The starting design was a 63-residue minibinder directed at a response regulator transcription factor from Candidatus Magnetobacterium casensis. Every structure and binding outcome described here was computed rather than measured.

Target sequence, possibly one domain of the protein: MKILIADDDKLHRDKLKKFFSKFANVYDTDDGKLAVSLFKHHMKDKKFDLVVLDNLMPYCGMDTLDDIRKEEGTVKDSPAVIFMVSGFEDIDEKKEAYKKRANEYFVKGQGCTPAILKEAMKKHGLIQD

Starting binder: NRRLDELETFFREALQVARDPGGPGEIEYKGPKRSISASANEPPPFIDFLESMLAEVRAEKAQ

Predicted complex (target, then binder):
Amino acid sequence: MKILIADDDKLHRDKLKKFFSKFANVYDTDDGKLAVSLFKHHMKDKKFDLVVLDNLMPYCGMDTLDDIRKEEGTVKDSPAVIFMVSGFEDIDEKKEAYKKRANEYFVKGQGCTPAILKEAMKKHGLIQD
Amino acid sequence: NRRLDELETFFREALQVARDPGGPGEIEYKGPKRSISASANEPPPFIDFLESMLAEVRAEKAQ
């Protein structure tokens, strides 16, 4: 399994990387444009199964989400699972994330624990019990 | 073009690190404006990515 993390907060990015490395080979960056380039490059061989995006990046996580979904552009392949992570609860942001085809939306802290992330991975068929 | 020069430096230096990592675990490069990391379990796919990006930047600069 291959996972891409895009997050401009090094402390949070390192926590996510430590957790997800238990299940997958992890690539990460703090640059949303690099994240899109990584995703695009790996589409024709061993594509990413999960993308985790922090919406607080200067290159907005919503724009990164849009770009990744545009690169997929096909209904023939199973799209990547995309988790959005935000620093605070924002109903309009959450609605926009799902409208742009995110699969989950998490709020940092008690809303984004290892247990919550693991259950979400199970829900989306990325891991088994 | 300053953006292209910065990108070329970033990918060139990231590629140097990826080709000669200092130890086990992840391959990480932190530049002035951006950083990138990959699992050391798959060095060839990460190296291929960096080589492709460097080639694209160099081709764009030559135009």

The binder's second strand paired with a target strand, S37 and S39 making backbone hydrogen bonds to target D28 and V26. Binder F10, F11, I36, F49 and M53 covered a target helix bearing L34, S37, L38 and H41, while A38 and F46 rested on target Y27. Binder E26, E28, R34 and E42 formed salt bridges with target K17, K10, D31 and K2, respectively. Each mutant was made from the best design so far, termed the parent.

## Mutant 1: S35V, S39H

With S35V and S39H engineered into it, the binder was predicted to be a far looser partner. No reliable pose was obtained. In the parent, S35 hydrogen-bonded to target T29 and D30, and S39 to N25 and V26. Valine lacks a hydroxyl to offer D30, and histidine may have crowded the paired strands, but their effects were not separated.

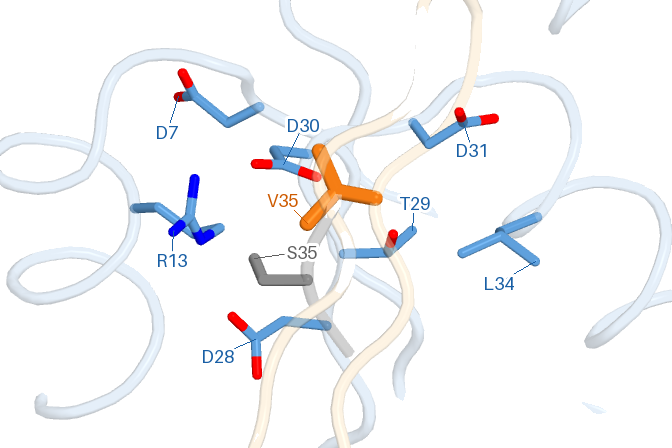
S35V overlaid on the parent's pose, with the old side chain gray, the new one orange and target residues, including T29 and D30, blue. These views use one predicted model apiece and draw its polar contacts as dashes; some don't hold up in repeat predictions, and the text doesn't count them.

## Mutant 2: A38I, E42I

Assessed for binding, the A38I/E42I mutant was computed to be much weaker than the parent. It could not be placed confidently. Binder A38 had sat against target Y27, where a branched side chain may not fit. Isoleucine at loop position 42 could reproduce neither the salt bridge to target K2 nor a side-chain hydrogen bond to N25.

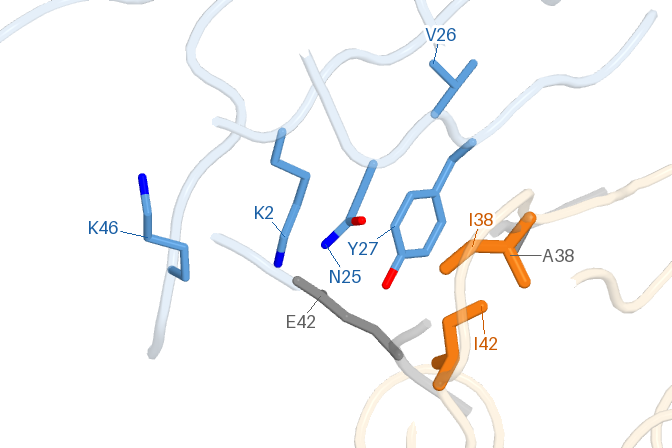
A38I and E42I with target K2, N25, V26 and Y27.

## Mutant 3: E28N, S37K

E28N and S37K on the binder sent predicted binding sharply down, and left the pose uncertain. Asparagine removed the first-strand charge that had paired with target K10. Lysine replaced a small residue hydrogen-bonded to target D28 and, although opposite in charge to that aspartate, may have been repelled by nearby target R13 and K17.

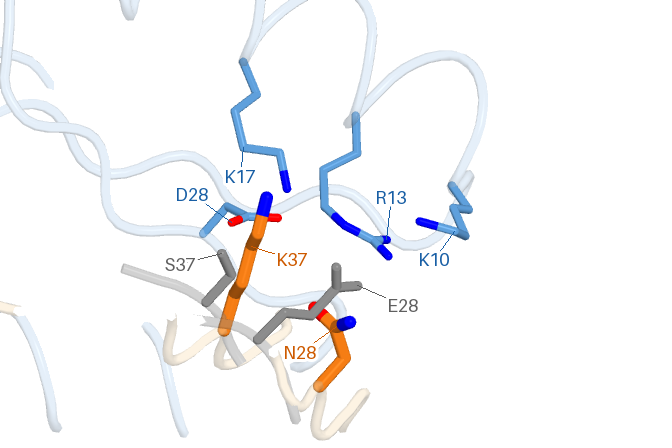
E28N and S37K overlaid on the parent's pose, with target K10, R13, K17 and D28.

## Mutant 4: E42T, F49H

The E42T/F49H pair was a heavy loss for modelled binding. No dependable complex emerged. Binder F49, in the second helix, had lain across target S37, L38 and H41, a patch that the smaller, more polar histidine probably covers poorly. Threonine also removed the charge facing target K2, so either mutation could have contributed.

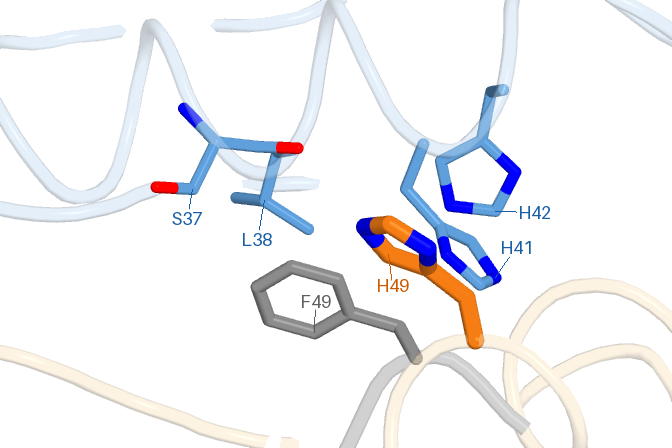
F49H overlaid on the parent's pose, with target S37, L38, H41 and H42.

## Mutant 5: R2P, S39P

Set against the parent, the R2P/S39P mutant was superior in predicted binding. Binder P39 gave up serine's hydrogen bonds to target N25 and V26, but packed against Y27 as well as N25. The added packing and a stiffer backbone may have outweighed the lost bonds. Position 2, in the first helix, had no persistent target contact before or after, though an indirect contribution remained possible. Both mutations were carried forward.

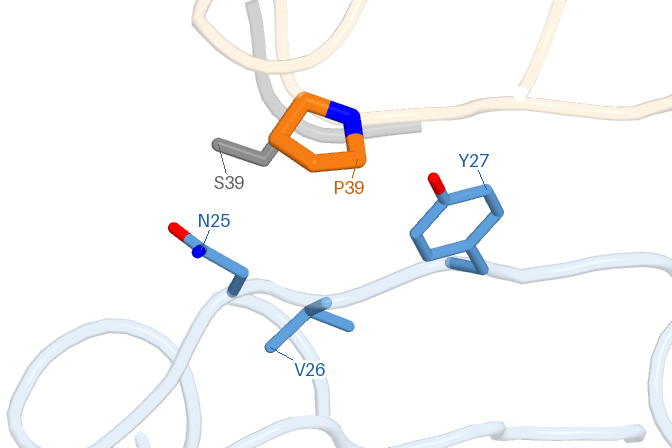
S39P with target N25, V26 and Y27.

## Mutant 6: S35Y, I36E

Built from the new parent, the S35Y/I36E mutant was predicted to be by far the weaker binder. Its placement was unresolved. Tyrosine put a large ring where binder S35 had hydrogen-bonded to target T29 and D30. Glutamate put a charge where I36 had packed against target L38, a hydrophobic contact that it probably could not replace.

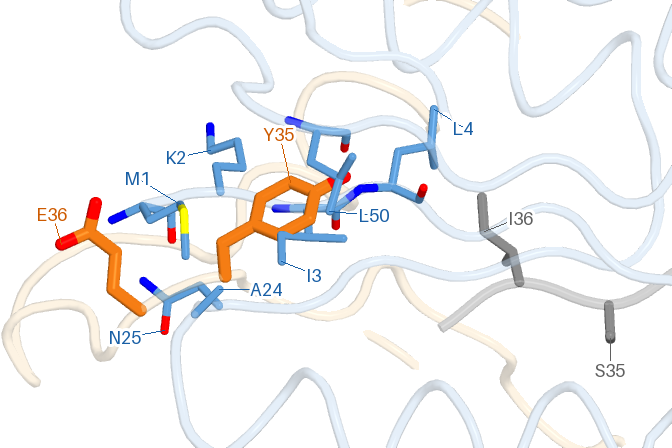
S35Y and I36E overlaid on the parent's pose, with target residues including K2, L4 and N25.

## Mutant 7: S37T, E42D

Introducing S37T and E42D left the binder an essentially unchanged partner in the prediction, and the parent was kept. Binder T37 preserved the hydrogen bonds to target D28 and added packing against it. The shorter D42 retained its charge but lost glutamate's contacts with target N25 and Y27. The effects may have cancelled, or both may have been small.

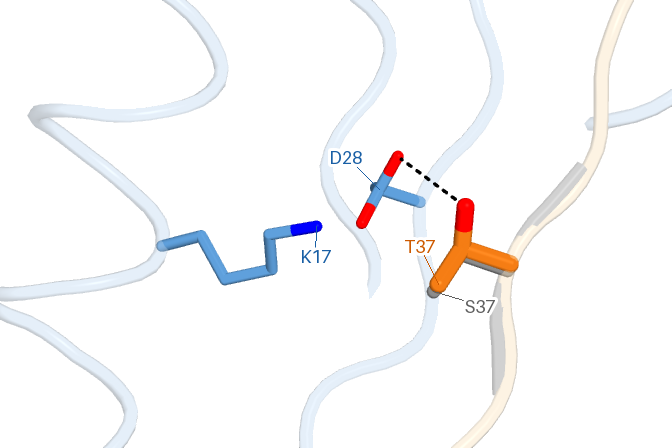
S37T with target K17 and D28.

## Mutant 8: A38M, E42M

The A38M/E42M mutant was computed to bind far less strongly than the parent. Binder M38 still touched target Y27, and P39 gained packing on V26. M42 stayed against target N25 but lost the hydrogen bonds to N25 and Y27. Loss of the acidic group, extra bulk within the paired strand, or both could account for the decline.

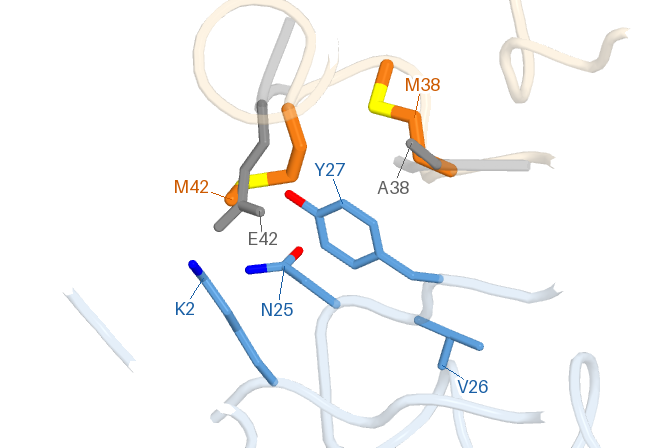
A38M and E42M with target K2, N25, V26 and Y27.

## Mutant 9: S35D, P45T

With S35D and P45T, predicted binding fell far below the parent's. No convincing pose was found. Aspartate at binder position 35 brought a negative charge next to target D30, plausibly turning a hydrogen bond into repulsion. Binder P45 had only grazed target Y27, H41 and H42, but may have shaped the beginning of the second helix.

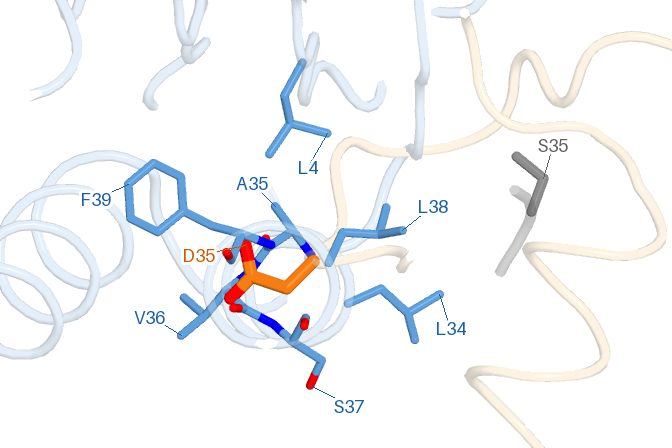
S35D overlaid on the parent's pose, with target residues including L34, S37 and L38.

## Mutant 10: F10V, S37A

F10V with S37A counted as a major setback for expected binding. In the binder's first helix, V10 no longer reached target L34. A37 kept the backbone pairing with target D28 but lost the side-chain hydrogen bond. New contacts from binder P39 and E42 did not compensate. Reduced cover of L34 was a plausible cause, although it was not tested alone.

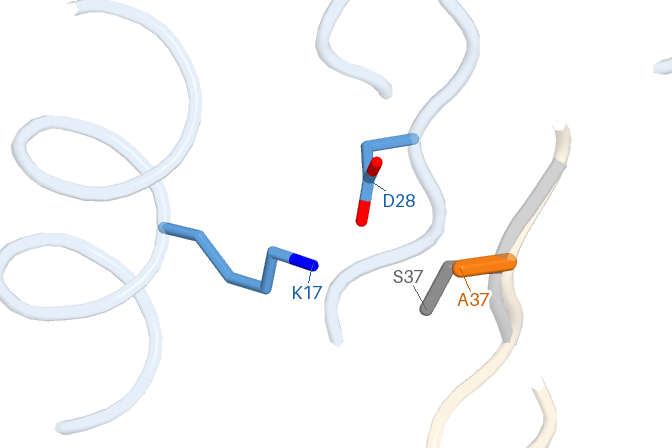
S37A with target K17 and D28.

## Mutant 11: R3L, R34K

Compared with the parent, the R3L/R34K mutant was inferior in computed binding. Binder K34, in a loop, still lay against target D31 and L34 but lost the salt bridge to D31, suggesting that arginine's longer reach and broader charged group mattered. Binder E42 regained its bridge to target K2, and position 3 made no lasting target contact as either residue.

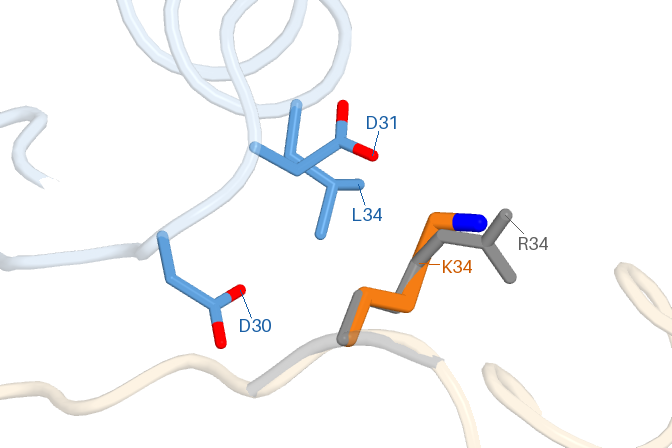
R34K with target D30, D31 and L34.

## Mutant 12: F46M, D48E

The F46M/D48E mutant was modelled as a much weaker binder than its parent. Both positions lay in the second helix. M46 still met target Y27, but without an aromatic ring, and E48 only brushed target H41, to which D48 had hydrogen-bonded. Binder F49 gained contact with target L34 but lost its backbone bond to H41, while E26 and R34 lost packing on target K17 and L34. The binder may therefore have shifted in its seat.

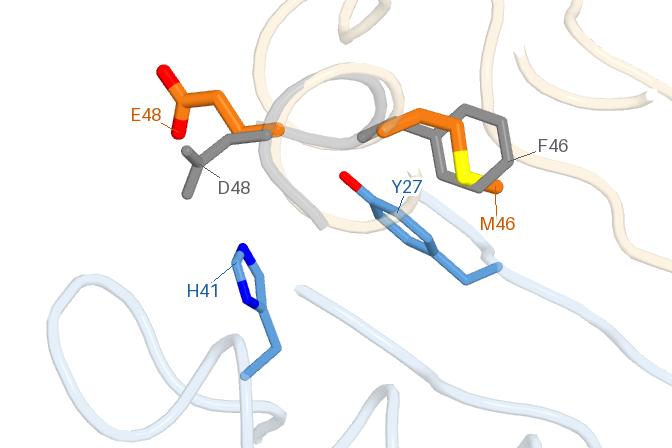
F46M and D48E with target Y27 and H41.

## Mutant 13: F10Y, E42R

Engineering in F10Y and E42R was predicted to give the target a much looser partner. The complex had no well-defined arrangement. Tyrosine added a hydroxyl to the binder ring that had packed against hydrophobic target L34. Arginine replaced the hydrogen-bond partner of target N25 and Y27 and reversed the charge near K2. Either could have been disruptive.

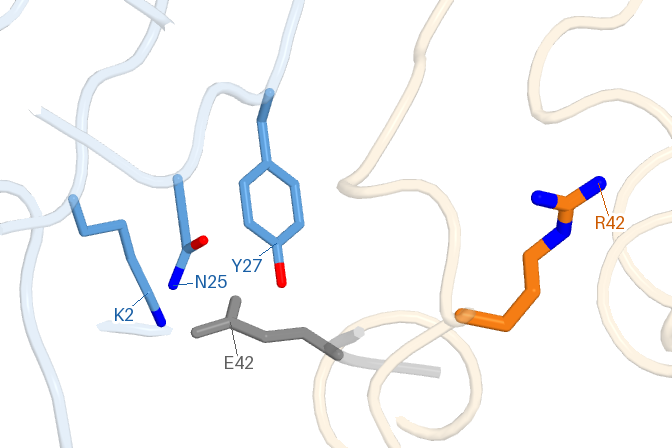
E42R overlaid on the parent's pose, with target K2, N25 and Y27.

## Mutant 14: R3E, P43Q

On assessment, the R3E/P43Q mutant was predicted to bind more strongly than the parent. Neither position, early in the first and second helices respectively, held a stable target contact before or after, so direct contacts did not explain the gain. Elsewhere, binder P39 added packing on target V26, and E42 gained a salt bridge to K2 and packing on Y27. Binder E26 lost packing on target K17, and S37 its side-chain bond to D28, suggesting that this bond was dispensable. Both mutations were carried forward.

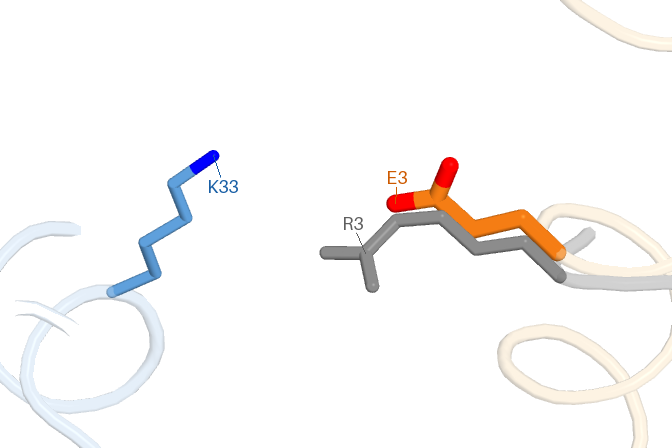
R3E with target K33.

## Mutant 15: I36H, M53A

I36H and M53A brought predicted binding down relative to the new parent. Binder H36 packed against target L34 instead of L38, A53 no longer reached target S37, and R34 lost its packing on L34. Contacts gained with target K17 and D30 apparently did not offset the thinner hydrophobic cover on the target helix.

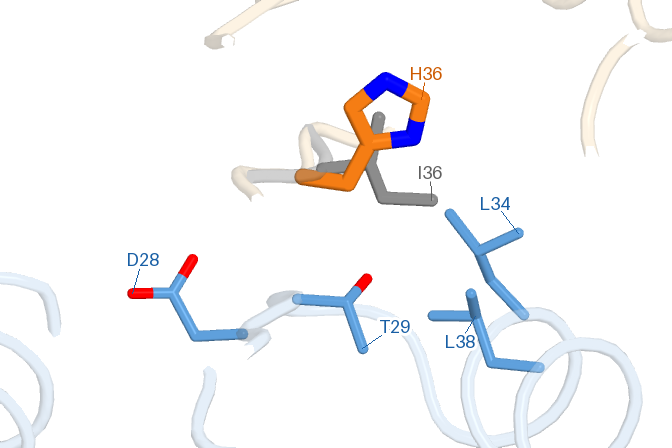
I36H with target D28, T29, L34 and L38.

## Mutant 16: D48E, M53W

D48E with M53W amounted to a loss for computed binding. Binder W53 kept the contact with target S37, whereas E48 again exchanged the hydrogen bond to target H41 for a glancing touch. The recurrence suggested that aspartate's shorter length suited this site, although tryptophan's bulk may also have carried a cost.

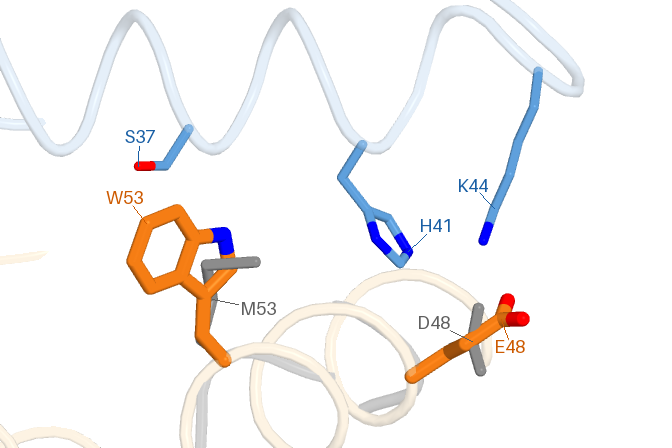
D48E and M53W with target S37, H41 and K44.

## Final design and target preferences

The best design was mutant 14, carrying R2P, R3E, S39P and P43Q. It was predicted to bind far better than the starting design, with a confidently modelled interface.

Final binder: NPELDELETFFREALQVARDPGGPGEIEYKGPKRSISAPANEQPPFIDFLESMLAEVRAEKAQ

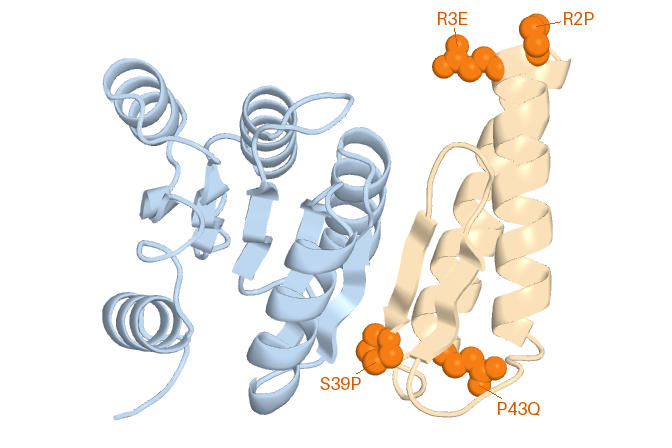
The final complex, with the target pale blue, the binder pale orange and side chains differing from the start as orange spheres.

The predictions favored a paired binder strand with mostly compact side chains: serine at 35 for target T29 and D30, serine or threonine at 37 opposite D28, alanine at 38 against Y27, and proline at 39 over N25 to Y27. They also favored hydrophobic cover, with binder F10 and F11 on target L34, I36 on L38, F46 on Y27, and F49 and M53 along the target helix. The preferred polar partners were binder R34 for target D31, D48 for H41, and an acidic residue at 42 near K2 and N25.

Changes to avoid, by the same predictions, were larger side chains at binder positions 35 and 38, lysine at 37, smaller or more polar replacements in the hydrophobic patch, loss of the negative charge at 42, and even the conservative R34K and D48E. Positions without direct target contacts were worth varying. Because all mutations were made in pairs, each single-position preference remained an inference.